# Mutating a nanobody against a Paludibacterium denitrificans protein

The target is the virulence factor membrane-bound polymerase C-terminal domain-containing protein of Paludibacterium denitrificans; the sequence used may represent just one domain.

Target sequence: MEKIIAIGRNPLWAMEADGVLANYLDPSRDQLALKKDIFERLAAYRPYPNLLTKLAVIQALDGQPALARQNIVLLLASYPDAAPVTYAMLQRRPEPEVQPLAELAKTAAEAYLKAGANTDA

The binder is a nanobody (VHH) of 118 residues, numbered sequentially rather than by an antibody scheme.

Starting binder: EVQLQASGGGLVQPGGSLRLSCAASGISVSRYAMSWYRQAPGKQREVVATILIVGALLYQDSVEGRFTISRDMAKNTVYLQMNSLKPEDTAVYFCNAIARGRELYEYWGQGTQVTVSS

A model of the two together, with the target as the first chain:
């Protein structure tokens, strides 16, 4: 509890270190509200693929599937090469709320890999 | 100057069909992820359908099987074919374009009203 709170309260110039530590936070129902707050603040500062994926999972678990889907679409539109890793992260999740997000990422990952096999970028 | 011009909205009965068009200028639709969003009164705007740069098609669960996003490179236009329309599809529909270079480039079109009612 306090370690997660301290991560979320660090000064902005230390947000890079908080981003590294947040990579080890699992976006599960345990301490959901606190983790959601942390992921929202970190994603607002630097919305890179790993953080967007974790935020979307937390939003889906918190009963916000439309926001979760929107963050996955934004990730896939903004970072086309992140689609395979995003799918890998989502497909191993057991929560039924996450399956629709995994299906979005699967569709994008398959197309991305097919395009790379057929063309020089 | 980038412009996205959405059109094709209107009033239709339940079960009917409409085709929305998003004509782009200043960008090529093949170099952007193109999306349709919708917003009903008093509700948050939500993504409905997306065609990614590599051609992947992504749909909101409630419209999959009924809506089809497509693009015509020659006309530089993105379409949303909406079939089996329901009253809950009533909203203003917006076209969106996103691409990442050194930074994120995002453009929005004007909305077009779709009303599904008996």
């Amino acid at each position: 509890m306090e370690k997660i709170i301290a991560i979320g309260r660090n000064p902005l110039w230390a947000m890079e270190a908080d981003g590294v530590l947040a990579n080890y936070l699992d976006p599960s129902r345990d301490q959901l509200a606190l983790k959601k707050d942390i992921f929202e603040r970190l994603a607002a500062y630097r919305p890179y693929p790993n953080l967007l994926t974790k935020l979307a999972v937390i939003q889906a678990l918190d009963g916000q599937p439309a926001l979760a889907r929107q963050n996955i679409v934004l990730l896939l539109a903004s970072y086309p090469d992140a689609a395979p890793v995003t799918y890998a992260m989502l497909q191993r999740r057991p929560e039924p709320e996450v399956q629709p997000l995994a299906e979005l990422a699967k569709t994008a990952a398959e197309a991305y890999l097919k395009a790379g096999a057929n063309t020089d970028a | 100057e980038v412009q996205l011009q959405a059109s094709g909205g209107g009033l239709v009965q339940p079960g009917g069909s409409l085709r929305l068009s998003c004509a782009a200028s200043g960008i090529s639709v093949s170099r952007y992820a193109m999306s349709w969003y919708r917003q009903a009164p008093g509700k948050q705007r939500e993504v409905v359908a997306t065609i990614l740069i590599v051609g992947a098609l992504l749909y909101q669960d409630s419209v999959e099987g009924r809506f089809t996003i497509s693009r015509d490179m020659a006309k530089n236009t993105v379409y949303l074919q909406m079939n089996s329309l329901k009253p809950e599809d009533t909203a203003v529909y917006f076209c969106n374009a996103i691409a990442r270079g050194r930074e994120l480039y995002e453009y929005w079109g004007q909305g077009t009203q779709v009303t599904v009612s008996s």

The site is mostly helical and largely hydrophobic. One target helix presents Q70, V73, L74, L76, A77 and S78, leading into Y79 and P80, and another presents L104, T107, A108 and A111. The starting binder meets the first with its framework and all three CDRs, and the second with CDR2.

All structures and binding outcomes here are computer predictions, not measurements. Each mutant is built on the current lead, the best design so far, and compared with it.

## V54T and G101S

Binder V54, in CDR2, rests against target A111 and A115, while G101, in CDR3, has no steady contact. The V54T/G101S mutant is predicted to gain affinity, and becomes the current lead.

T54 keeps only A111, and S101 still makes no lasting contact. Threonine adds polarity while preserving valine's branched shape, and serine may stiffen the loop, but the contacts do not explain the gain or show which mutation supplies it.

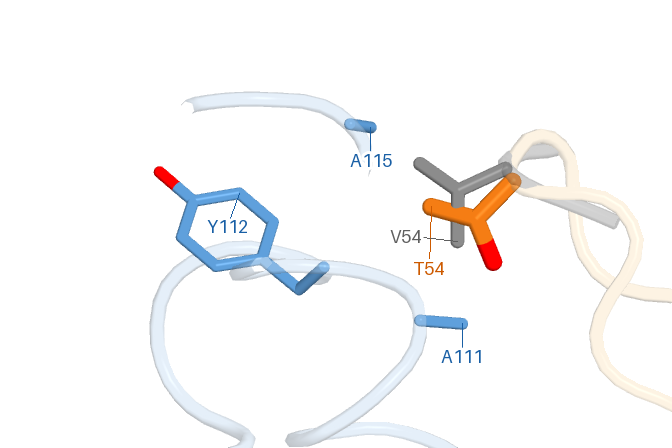
V54T beside target A111, Y112 and A115, with the old side chain gray, the new one orange and target residues blue. Each close-up shows one of several predicted models, with close polar atoms joined by dashes; the text goes by what most predictions agree on, which may be fewer bonds.

## T54N and I98L

Binder T54 touches target A111, and I98, in CDR3, lies against target A77. For T54N/I98L, predicted affinity is far lower than the current lead's.

No reliable bound structure emerges. Both mutations remove a beta-branched side chain, which may matter for fitting against these small alanines, though either could be responsible.

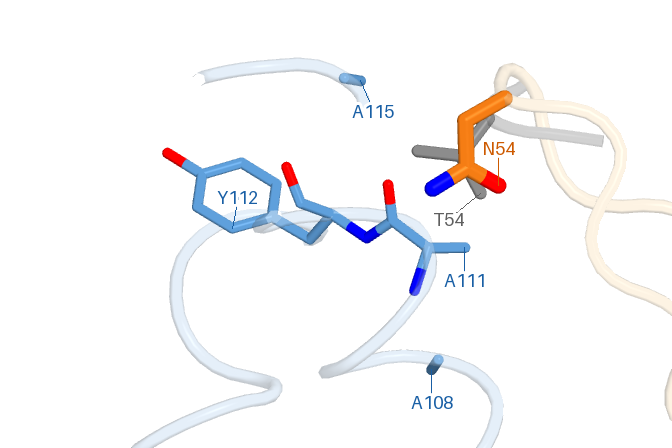
T54N, overlaid on the earlier design's pose, with target A108, A111, Y112 and A115.

## T50Y and A56I

In CDR2, binder T50 contacts target V73, and A56 grazes target T107, A108 and A111. Following T50Y and A56I, the target is expected to be bound far worse than by the current lead.

The binder's placement becomes uncertain. Both replacements are larger, so crowding against the helices is plausible at either position.

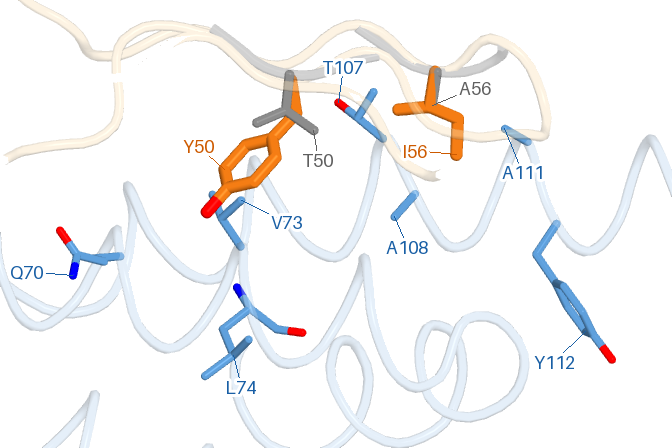
T50Y and A56I, overlaid on the earlier design's pose, with target residues including V73, T107, A108 and A111.

## A56N

This mutation changes only binder A56, with its light touch on target T107, A108 and A111. The bottom line on A56N is much poorer predicted binding.

The complex cannot be modelled with confidence. A light contact need not mean spare room: both asparagine and the earlier isoleucine outgrow alanine, suggesting that this position needs to stay small.

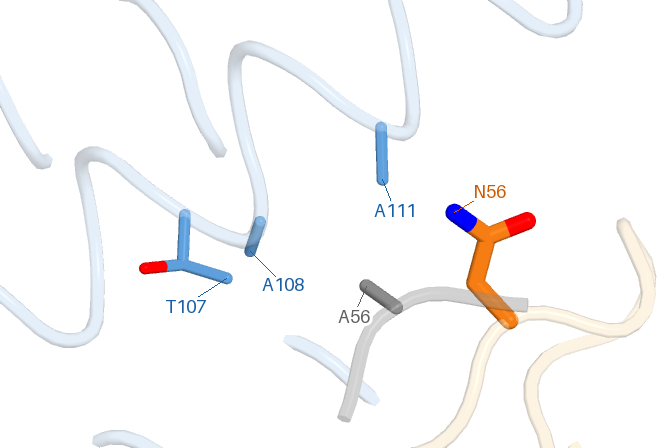
A56N with target T107, A108 and A111.

## R100I

Binder R100, in CDR3, lies along target S78 and Y79 and hydrogen-bonds to the S78 backbone. Taken alone, R100I may well bind far less tightly than the current lead, by prediction.

I100 touches only target P80. Isoleucine's side chain cannot hydrogen-bond, and the new contact apparently does not compensate for releasing the end of the helix.

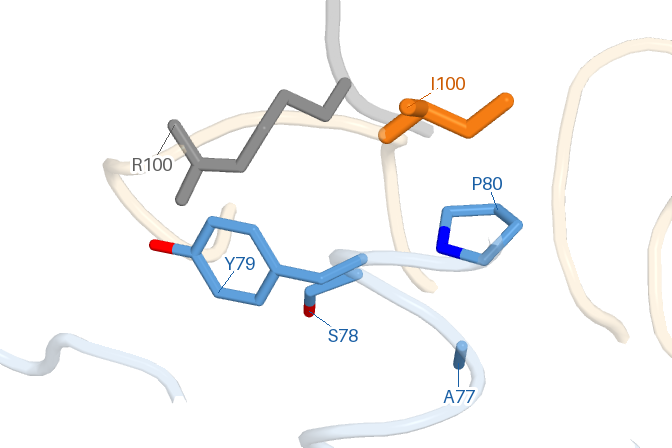
R100I with target A77, S78, Y79 and P80.

## I98N

Binder I98 covers target A77, in the middle of the site. The model output for I98N is severely impaired binding.

No dependable pose is found. Asparagine probably buries a polar amide against a methyl group that offers no hydrogen bond in return for the water lost.

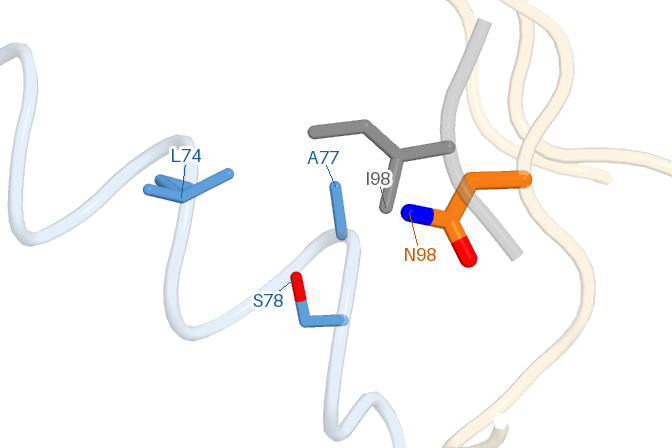
I98N with target L74, A77 and S78.

## L58F

Binder L58, in CDR2, sits against target L104 and T107. The L58F mutant is predicted to lose much of the current lead's affinity.

Its position on the target is unresolved. Phenylalanine is also hydrophobic, so the likely problem is shape: a rigid ring may not fit where leucine does.

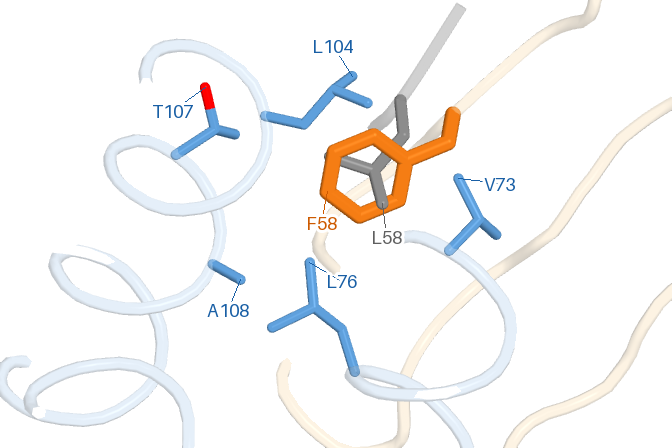
L58F with target V73, L76, L104, T107 and A108.

## T50R and R100Y

Binder T50 contacts target V73, while R100 lies on target S78 and Y79 and bonds to the S78 backbone. Against the current lead, the computed affinity of T50R/R100Y is far lower.

There is no trustworthy complex to inspect. Arginine brings bulk and charge to a hydrophobic contact, and tyrosine is unlikely to reproduce R100's hydrogen bond. Their effects cannot be separated.

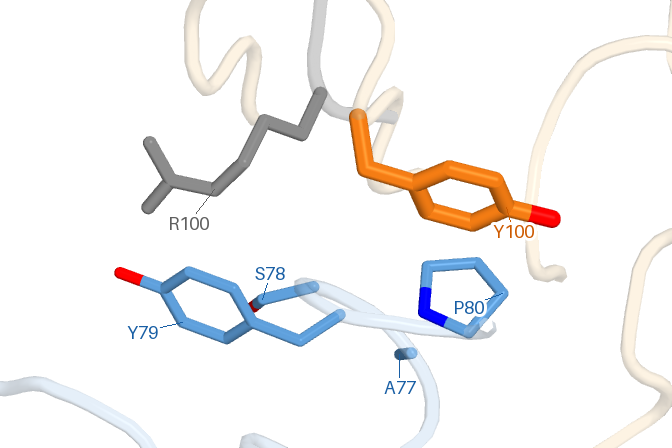
R100Y, overlaid on the earlier design's pose, with target A77, S78, Y79 and P80.

## T54M

Binder T54 has a single partner, target A111. After T54M, the target is predicted to be bound worse than by the current lead.

M54 leaves A111 and reaches target Y112 and A115. A long, flexible side chain seems to serve this edge of the site less well than a short one seated on A111.

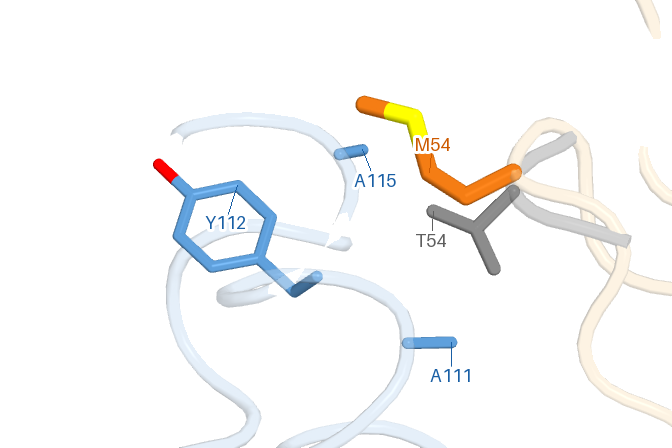
T54M with target A111, Y112 and A115.

## I98V

This mutation trims one carbon from binder I98, which contacts target A77. The upshot of I98V is improved predicted binding, and it becomes the current lead.

V98 touches target L74 as well as A77, and CDR3 resettles. Binder R100 trades target Y79 for P80, S101 forms a backbone-to-backbone hydrogen bond with target S78, and R102 gains a backbone-mediated bond with target Y79. The smaller side chain probably lets the loop sit closer while remaining hydrophobic.

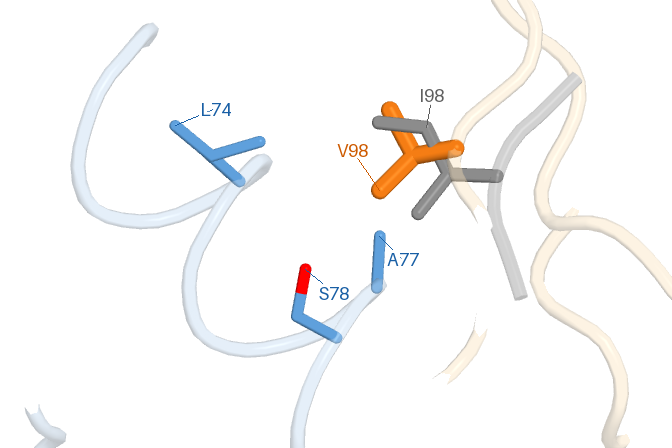
I98V with target L74, A77 and S78.

## L104Y

Binder L104, in CDR3, nestles among target P47, L52, L74, S78 and Y79. On its own, L104Y is expected to bind less tightly than the current lead.

Y104 retains only target L74, and binder E106 loses its contact with that same residue. The hollow seems to suit a branched aliphatic side chain better than a long ring with a polar tip.

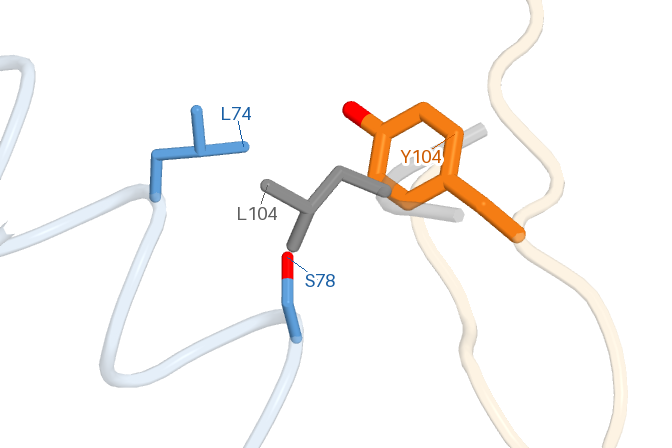
L104Y, with the old binder overlaid on the new pose, beside target L74 and S78.

## L52W and Y59F

In CDR2, binder L52 bridges the two helices at target L76, A77 and A108, and Y59 makes a backbone-mediated hydrogen bond with target R69. Modelling L52W/Y59F gives greatly impaired binding.

No convincing pose results. Y59F removes only a hydroxyl, so tryptophan's bulk between the helices is the likelier cause, although this pair cannot establish that.

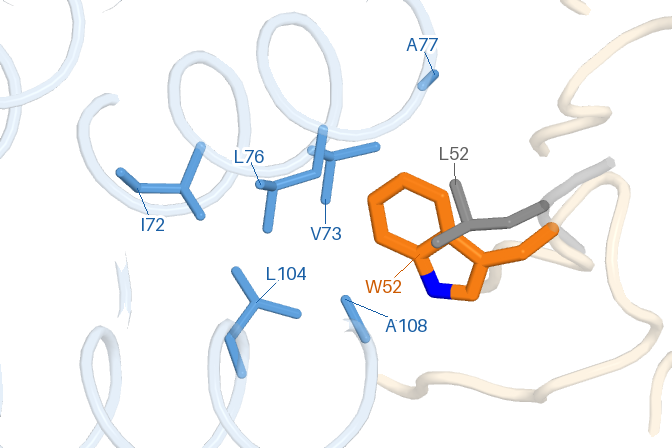
L52W with target residues including V73, L76, A77 and A108.

## L52V

Here binder L52 is shortened at its contact with target L76, A77 and A108. The L52V mutant is predicted to lose affinity sharply.

The binder no longer docks with confidence. Valine may be too short to span both helices, which suggests that hydrophobicity is insufficient without leucine's reach and shape.

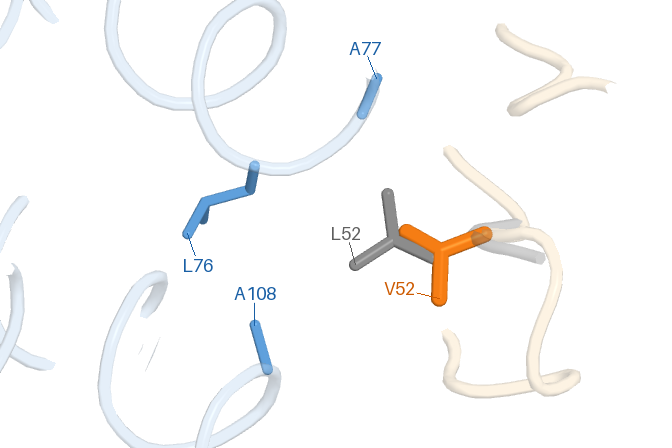
L52V, overlaid on the earlier design's pose, with target L76, A77 and A108.

## L52F and R102Y

Binder L52 touches target L76, A77 and A108; R102, in CDR3, lies against target Y79 and shares a backbone-mediated hydrogen bond with it. For L52F/R102Y, modelled affinity falls far below the current lead's.

The bound arrangement is again uncertain. The result fits a need for leucine at 52, but replacing the flexible, charged R102 could also contribute.

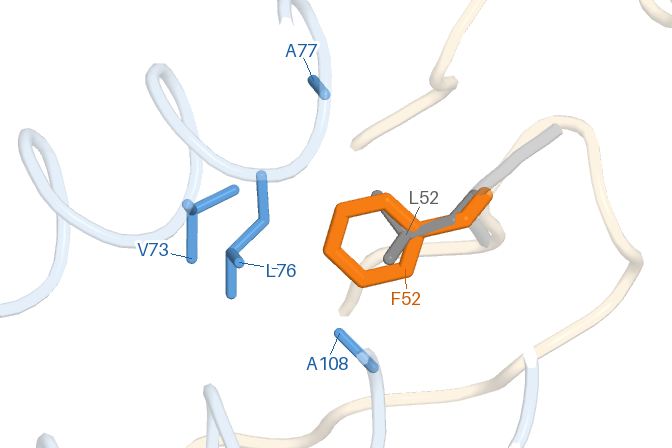
L52F, overlaid on the earlier design's pose, with target V73, L76, A77 and A108.

## L57I and V98F

Binder L57, in CDR2, only brushes target T107, while V98 contacts target L74 and A77. With L57I and V98F, the target is expected to be bound far worse than by the current lead.

I57 remains marginal. F98 adds target S78, and binder R100 shifts from target P80 to S78 and Y79. However, binder S101 loses its bond with S78, and binder L52 loses target A108. The ring plausibly props the interface open, though a role for L57I cannot be excluded.

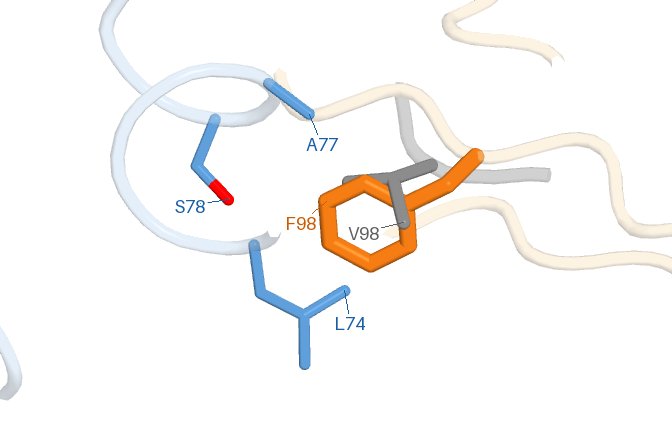
V98F with target L74, A77 and S78.

## R100P

In the current lead, binder R100 touches only target P80. The bottom line on R100P is greatly improved predicted binding, and it becomes the current lead.

P100 keeps the P80 contact, and the gains appear at binder R102: hydrogen bonds with target S78, including one between backbones, and a salt bridge with target D81. Proline probably holds CDR3 in a shape that presents R102 well. Isoleucine also touched P80, in an earlier lead, and fared badly, which points to backbone geometry more than hydrophobic contact.

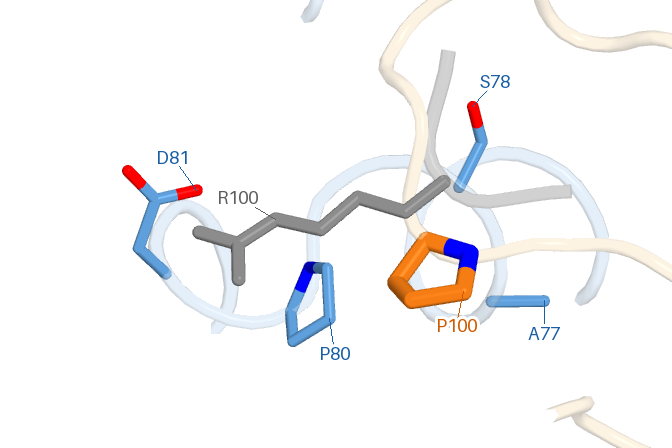
R100P with target A77, S78, P80 and D81.

## T54V and A99R

Binder T54 rests on target A111, and A99, in CDR3, skims target A77 and S78. Together, T54V and A99R are predicted to bind far less tightly than the current lead.

V54 still touches A111, and R99 only grazes S78. Binder V98 loses its contact with S78, and R102 its hydrogen bonds there. Since the losses cluster in CDR3, arginine's bulk is the likelier culprit, but neither mutation is tested alone.

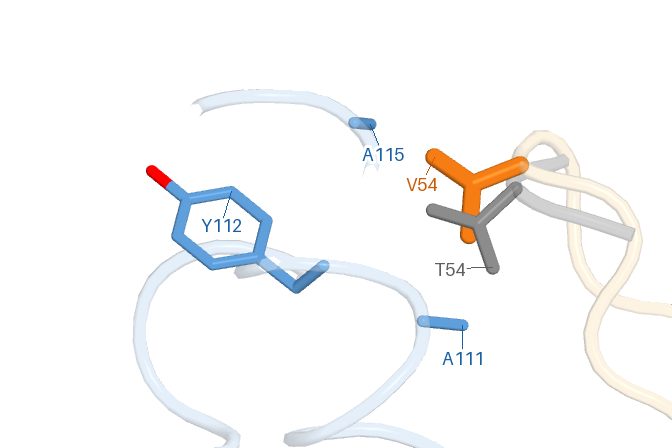
T54V with target A111, Y112 and A115.

## S101R

Binder S101 hydrogen-bonds to target S78, backbone to backbone. The model output for S101R is impaired binding, so the current lead stands.

R101 preserves that bond, and binder V47 and I53 gain contacts with target Q70 and P80, respectively. However, binder R102 loses its bonds with S78, and binder Q60 leaves target R69. The larger side chain seems to shift the binder, at a cost the new contacts do not repay.

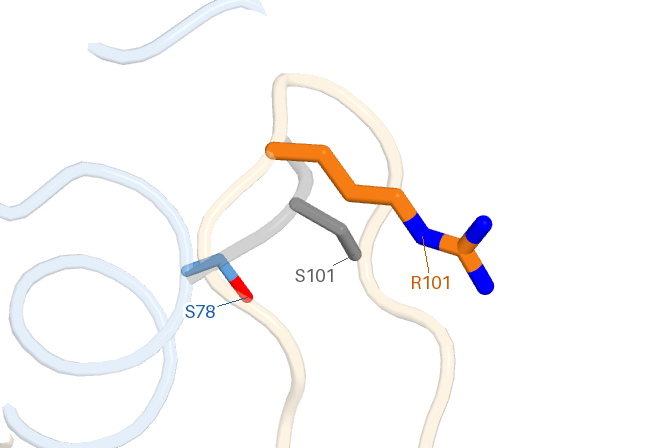
S101R with target S78.

## The resulting design

The best design overall is the R100P mutant, which carries V54T, I98V, R100P and G101S. Its interface is modelled with confidence, and it is predicted to bind far better than the starting binder.

Final binder: EVQLQASGGGLVQPGGSLRLSCAASGISVSRYAMSWYRQAPGKQREVVATILITGALLYQDSVEGRFTISRDMAKNTVYLQMNSLKPEDTAVYFCNAVAPSRELYEYWGQGTQVTVSS

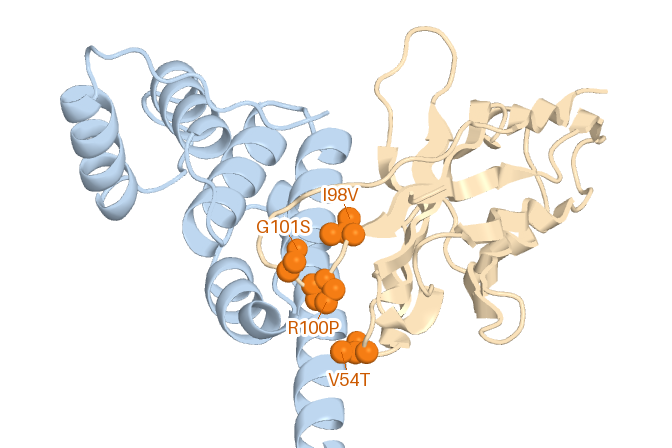
The whole final complex, with the target pale blue, the binder pale orange and side chains that differ from the start as orange spheres.

## What this target wants from a binder

The predictions favor closely fitted aliphatic side chains on the helices. Binder L52 bridges target L76, A77 and A108; binder L58 covers target L104 and T107; binder V98 sits on target L74 and A77; and binder L104 fills the hollow beside target P47, L52 and Y79. Small residues appear to suit the surrounding binder positions: alanine at 56, threonine at 54 and, on evidence from paired mutations only, threonine at 50 and alanine at 99.

At the helix end, the predictions favor a CDR3 shaped for backbone hydrogen bonds with target S78 and Y79. Proline at binder 100 meets target P80, serine does better than arginine at 101, and R102 pairs with target D81.

The changes to avoid, by these predictions, are aromatic rings in place of the fitted leucines or V98, shortening binder L52, asparagine at 56 or 98, and added bulk that disturbs the hydrogen bonds with target S78.